Biochemist: The target is an EF hand family protein from Parabasalia: MSLTTSDAQKLRELFDKYDDDKNGGLDINEFKNFLTEAGEEFDDEDLNELYAVFDHDHNGLLAFDEFVDYVGCIESGDERRLIEYRFKSIDTDDNGVLDASELQQFQKLCGNIITLEQAEELLKEIDCNGDGKVTLEDYIKYSE

The starting minibinder is: QEEEEEIRKKYKKYKKMMKKFRKKGGSSSVIIIFRLNFLIFLLALKLIAMRLRALLAKEDDDQ

Backbone model:
């Protein structure tokens, strides 16, 4: 079931409990504490990826409304939207095309040290139409 | 529930596989790791959503 207004308010109250500064978002440590109380423990690399995908401002804070929206996407089965968010987090220069350096940097964030040559091989794998460019369309086809 | 148990089992399996391929190295391992990264991310988010739902249900138990 999607989040009702009452469920969203209850979740906001829990979220605000860990937002000591009342700045409207949780830093990665506050979020880790929140998850621990909820009974989950995730590796730092998983949390780093989560923040890379969800922290649109790059200010180190996870905004509650964005978190609720992303959770709602997974519950409703809207994986296309999550794939689109992940693409945007890799495409750091925001030109709509992935390059090897962006892939290398994203893998490093996720705890995977690869060479530029390996990132170029990865690009070839994602480039399903073989035109030398990896667009959002290519990334969606590869991810689905 | 049964679905959560299955998702957690896959999450742990894929985390173990990722660690294996990190140690192995090579270009084929990089491709596999990239695919596993996304699968693990989706599973982690599903587990978070399910845990939040369970937390809301616990608040109702005190009624």

Structural biologist: All structures and binding effects here are computed rather than measured, so they may be mistaken.

Biochemist: What does G26N+F38L+A44Q do to the binder?

Structural biologist: Computed binding goes down. In the binder's second helix, F38 lies against target I83, R86 and S143, and the smaller leucine no longer reaches I83, which may be the cost. The loop mutation G26N and the helical A44Q keep much the same neighbors. The starting design remains our template, the best sequence to date.

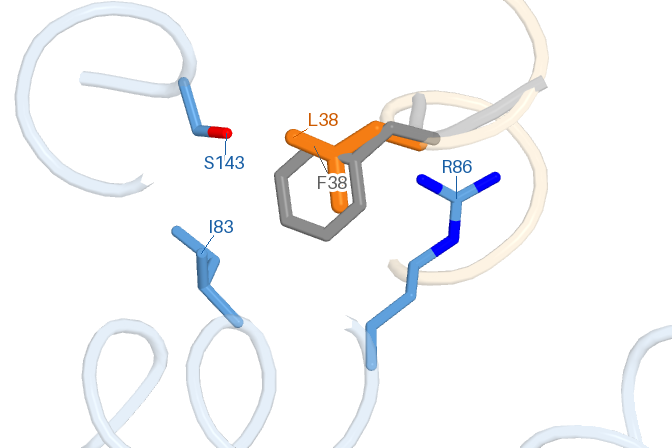
F38L beside target I83, R86 and S143, with the old side chain gray, the new one orange and target residues blue. Throughout, dashed lines are the polar contacts of just the one model drawn; the description keeps to bonds found in a majority of the models.

Biochemist: How about Y11F+F34L+L45R+L56V?

Structural biologist: It ranks far worse, and the complex is too uncertain to read contacts from. In the template, binder L45 sits among target F54, I74 and L82, probably a poor place for a charge. Shrinking binder F34, which meets target L103, L122, I126, Y139 and Y142, could add to the damage.

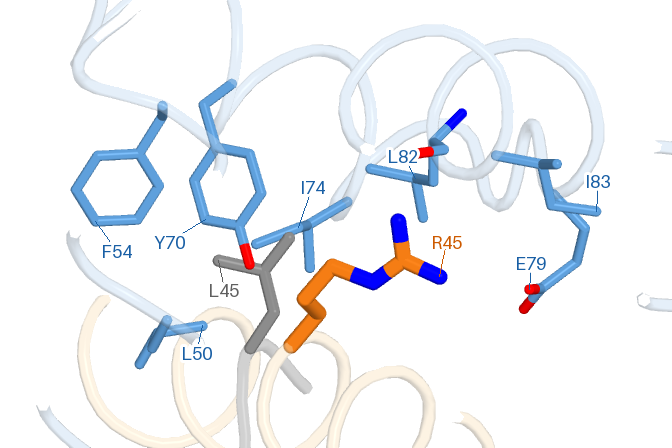
L45R with target F54, Y70, I74 and L82.

Biochemist: And K15M+F34V+I40K+I48E?

Structural biologist: This mutant underperforms badly in silico, again without a reliable placement. The template suggests several causes: I48E puts an acid among target L35, F42, L50 and F67, F34V removes a large ring, and K15M gives up the first helix's salt bridges to target D43, E45 and D46.

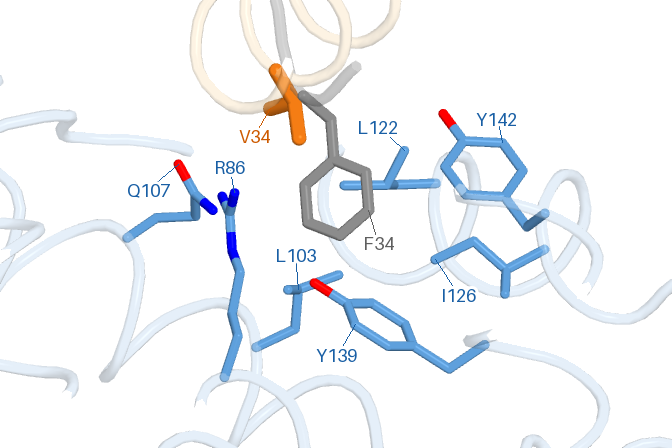
F34V among target L103, L122, I126, Y139 and Y142.

Biochemist: What happens with K15E+I40E+L45H?

Structural biologist: The combination is expected to hurt. Binder E15 faces target D43 and D46 with like charge where lysine forms salt bridges, and binder E40 comes near target D46 and E49, so repulsion is plausible. Binder H45 hydrogen-bonds to target Y70 but loses leucine's contact with target F54.

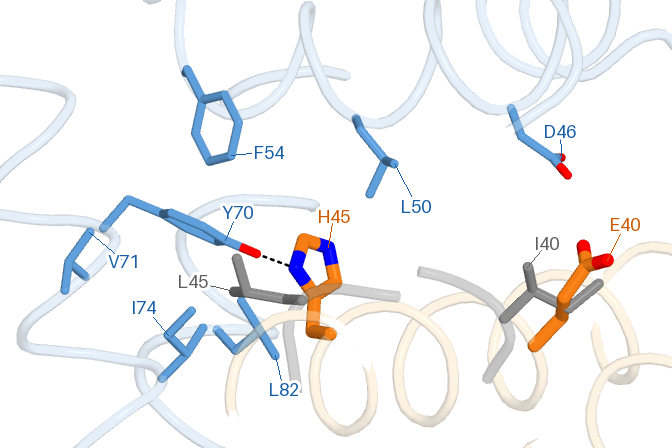
L45H and I40E with target D46, F54, Y70 and I74.

Biochemist: Where does F34R+F38W+L45Y land?

Structural biologist: Below the template: it ranks worse. Binder R34 loses much of phenylalanine's nonpolar contact and brings a positive charge near target R86, making it the likeliest culprit. Binder W38 keeps the old partners, and Y45 adds hydrogen bonds to the backbone of target Y70 and V71, so neither is clearly at fault.

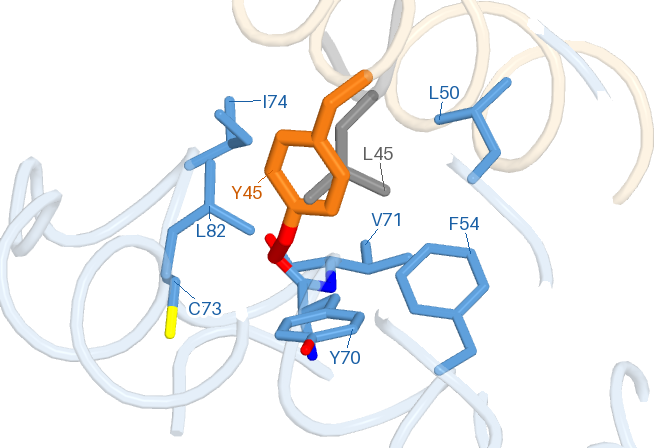
L45Y beside target F54, Y70, V71, I74 and L82.

Biochemist: What about R8F+R22T+L45Q+R53H?

Structural biologist: That is computed to be unfavorable. The replaced arginines all form salt bridges in the template: binder R8 with target E40, R22 with target E45, and R53 with target D7 and E75. Their replacements only graze the surface. Binder Q45 hydrogen-bonds to target Y70 but leaves target F54 and L82, probably a poor trade in a greasy site.

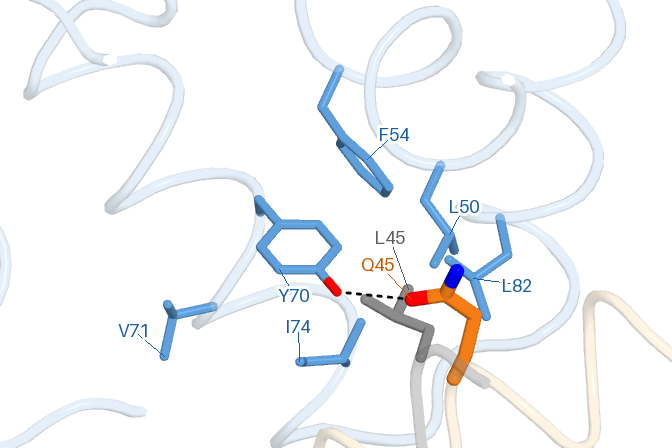
L45Q with target F54, Y70, I74 and L82.

Biochemist: How does Y11R+K15N+R22H+K46I fare?

Structural biologist: Predicted binding falls. Binder R11 gains a salt bridge to target D46, but N15 has only a hydrogen bond there, and H22 keeps target N112 while losing target E45. Weaker charge pairing with this acidic stretch may explain it. K46I preserves the contact with target I74.

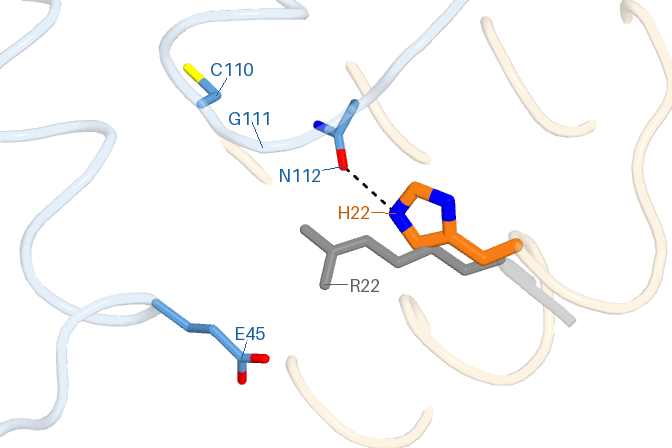
R22H near target E45, C110 and N112.

Biochemist: And F38Q+A49V+L56F?

Structural biologist: Computed binding is about unchanged, and the template stays. Binder Q38 gives up target I83 but hydrogen-bonds to target S143. Binder V49 touches target V71 and I74 instead of E75, and F56 keeps leucine's neighbors while adding a backbone hydrogen bond to target K10. Gains and losses may cancel.

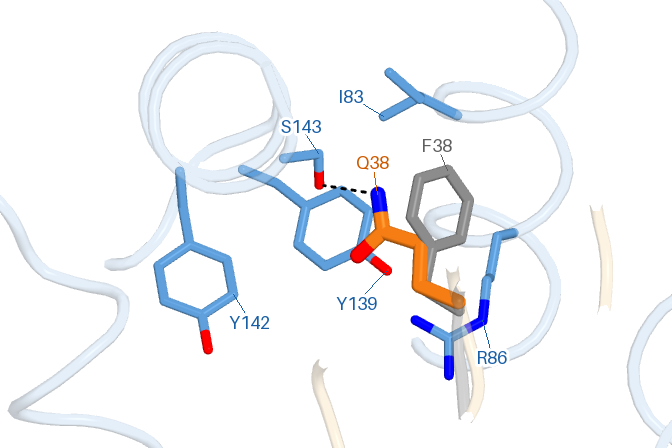
F38Q beside target I83, R86 and S143.

Biochemist: What comes of Y11L+G26Y+F34I?

Structural biologist: It underperforms in silico. Of the ring's partners, binder I34 retains only target L122, and binder L11 loses steady contact with target F42 and D46. Binder Y26 newly reaches target N112 and I114, apparently too little to make up for the missing aromatics.

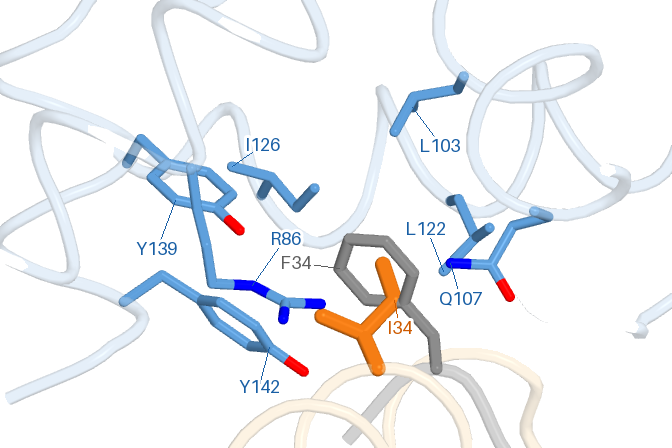
F34I among target L103, L122, I126, Y139 and Y142.

Biochemist: What about Y11F+A44M+R53K?

Structural biologist: Computed binding goes up, and this becomes the template. Binder A44 touches only target F42, whereas methionine's long, flexible chain also reaches target D46 and L50. Binder F11 keeps target F42 without tyrosine's hydrogen bond, and K53 keeps the salt bridge to target E75 but not D7. Better filling at position 44 is a reasonable guess, though no mutant isolates it.

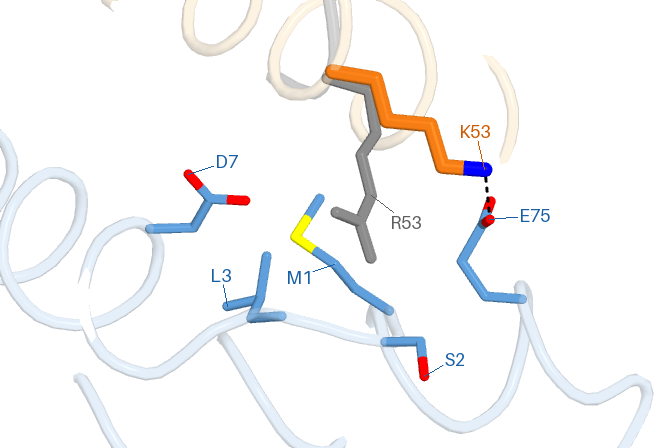
R53K with target D7 and E75.

Biochemist: From there, what does R22K+F38Q+D60N do?

Structural biologist: It ranks worse. Binder K22 holds target E45 and N112 but loses arginine's links to target E49 and the C110 backbone. Binder Q38 trades target I83 for hydrogen bonds to target Y139 and S143, while N60 turns a salt bridge with target K10 into a hydrogen bond. No single cause stands out.

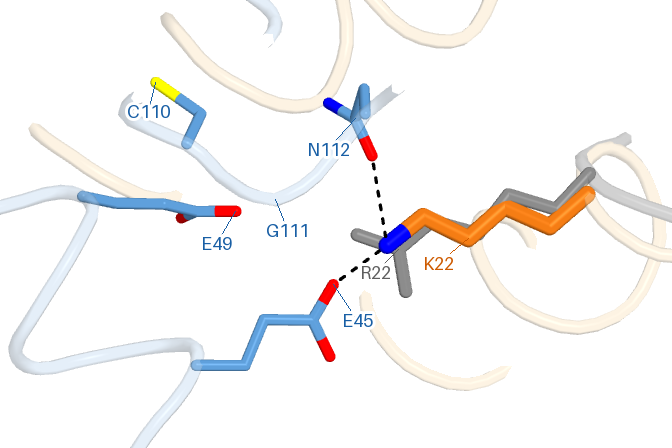
R22K near target E45, E49, C110 and N112.

Biochemist: And F34V+M44F+D60T?

Structural biologist: Those are expected to hurt. In this template, binder F34 also reaches target R86, I90 and F106, whereas valine touches only target Q107 and L122, probably leaving the pocket underfilled. Binder F44 keeps methionine's partners, and T60 hydrogen-bonds to target K10.

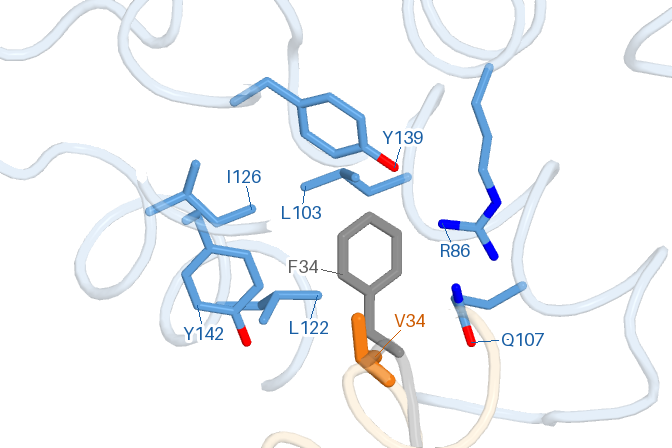
F34V with target R86, L103, Q107, L122 and Y142.

Biochemist: How does F11L+N37Q+F38Q+L42I compare?

Structural biologist: It is computed to be unfavorable. Binder L11 slips off target F42, I42 off target L82 and Q38 off target I83, so the accumulated loss of nonpolar contact may be responsible. Binder Q37 keeps asparagine's hydrogen bond to target Q107 but drops the one to target N112.

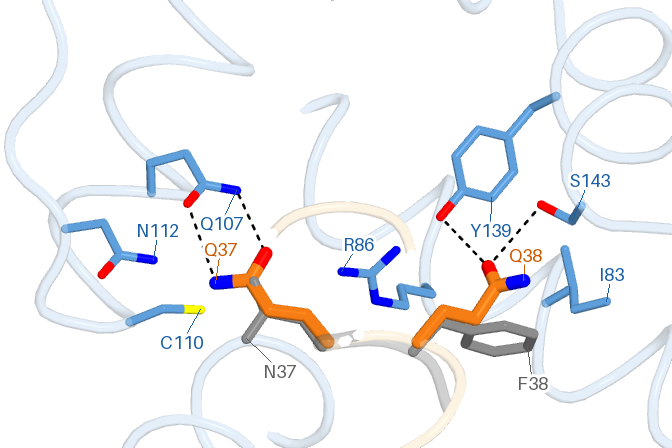
N37Q and F38Q with target I83, R86, Q107 and N112.

Biochemist: What of R8E+I31T+F34E+K46V?

Structural biologist: Computed binding drops steeply. Binder E34 forms a salt bridge with target R86 and hydrogen bonds to target Y139 and Y142, but these likely cannot repay burying a charge in place of the ring. Binder E8 now faces target E40 with like charge, and T31 hardly reaches target L122 and E125. Binder V46 still meets target I74.

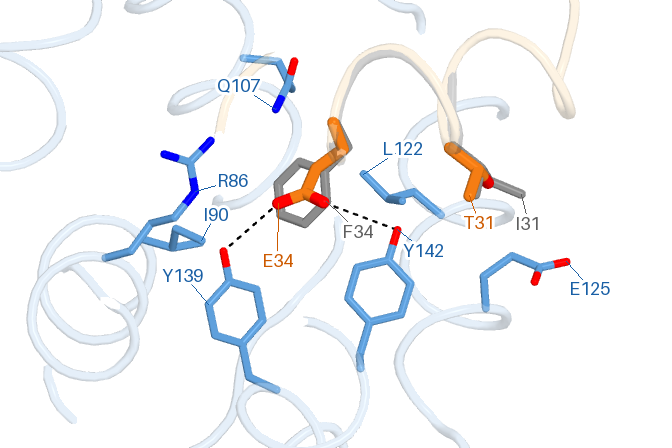
F34E and I31T near target R86, L122, E125, Y139 and Y142.

Biochemist: And R22V+N37Q+L55Y+D60N?

Structural biologist: This outperforms the template in silico and replaces it. Binder L55 touches target A38, while the larger tyrosine also covers target L14 and E37 and hydrogen-bonds to the latter. Binder Q37 keeps target Q107 and adds C110, and N60 retains target K10 without aspartate's like charge near target D7. The credit cannot be divided. Notably, binder V22 abandons arginine's salt bridges, so those appear dispensable here.

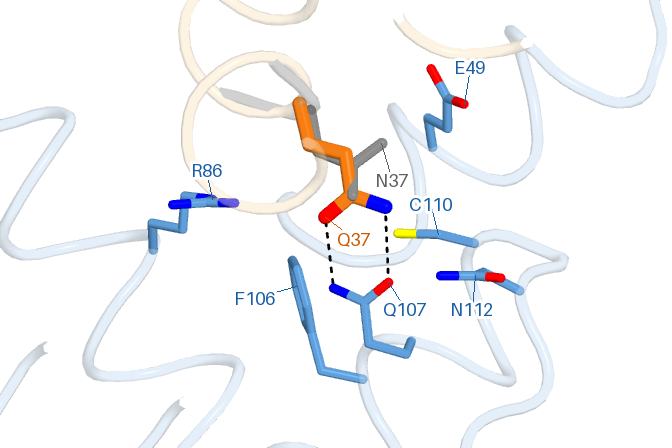
N37Q beside target Q107, C110 and N112.

Biochemist: What does S29A+F38Q+F41L+L56F give?

Structural biologist: A far worse ranking. Binder F41 rests against target L50, V53, F54 and Y70, and leucine loses both aromatic partners. Binder Q38 also leaves target L82 and I83, so shrinking or removing these neighboring hydrophobic groups together may open the center of the interface. Binder F56 adds target L11, and position 29 has no lasting contact either way.

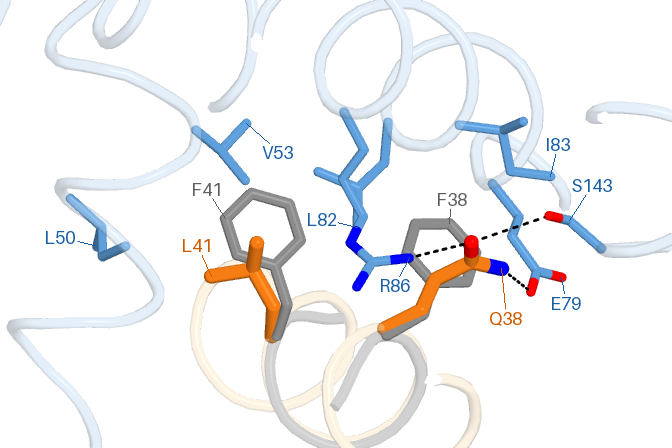
F38Q and F41L with target L50, V53, L82, I83 and R86.

Biochemist: How about Q37T+F38Q+L56F?

Structural biologist: Predicted binding goes down. The shorter binder T37 hydrogen-bonds to target R86 instead of reaching target Q107 and C110. Binder Q38 bonds to target R86, Y139 and S143 but again loses target L82 and I83. The added contact between binder F56 and target L11 apparently does not compensate.

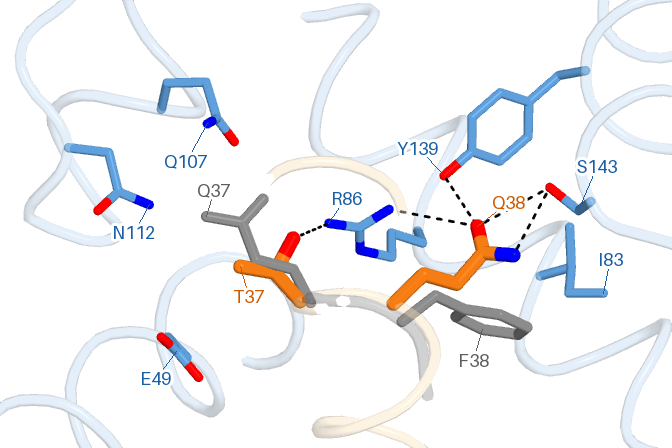
F38Q and Q37T near target I83, R86, Q107, Y139 and S143.

Biochemist: And Q37T+F38Q+E59L?

Structural biologist: It underperforms in silico. Binder positions 37 and 38 make the same exchanges as before, while E59 only brushes target K10 and leucine there finds no stable partner. That points to the shared pair of mutations, without separating them.

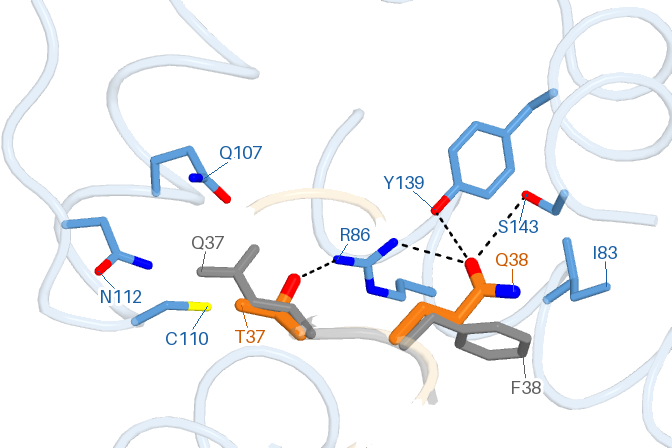
F38Q and Q37T with target I83, R86, Q107, C110 and S143.

Biochemist: Which design comes out best overall?

Structural biologist: The one carrying Y11F+R22V+N37Q+A44M+R53K+L55Y+D60N. It ranks far better than the start, with a confidently predicted interface: QEEEEEIRKKFKKYKKMMKKFVKKGGSSSVIIIFRLQFLIFLLMLKLIAMRLKAYLAKENDDQ

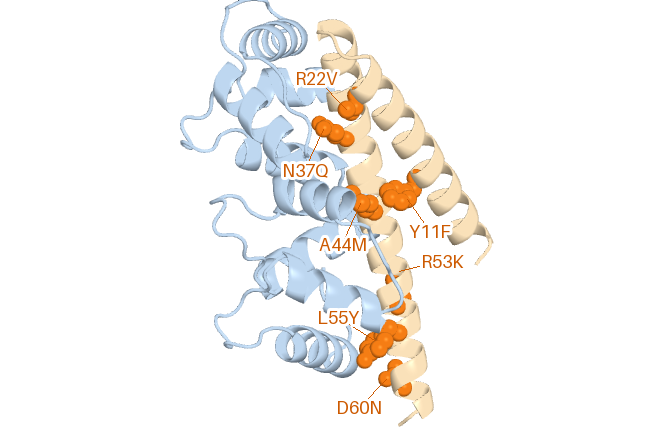
The final complex, with the target pale blue, the binder pale orange and side chains that differ from the start as orange spheres.

Biochemist: So what does this target want from a binder?

Structural biologist: The predictions favor a long helix with a broad hydrophobic face. Binder F34 fills the pocket around target L103, L122, Y139 and Y142, and every mutant replacing it ranks lower. Binder F41, L45, I48 and L52 continue that face, with F38 beside target L82 and I83, although glutamine at 38 is tolerated in one combination. The favored design also has methionine at 44, glutamine at 37, tyrosine at 55 and neutral asparagine at 60.

At the edges, the predictions favor an aromatic at binder position 11 against target F42, and positive side chains at binder 8, 15 and 53 facing target acids. They argue against small or charged residues at binder 34, charges at 45 and 48, acids near target E40 and D46, and trading buried nonpolar contact for extra hydrogen bonds. Since the mutations always come in groups, each individual preference remains an inference.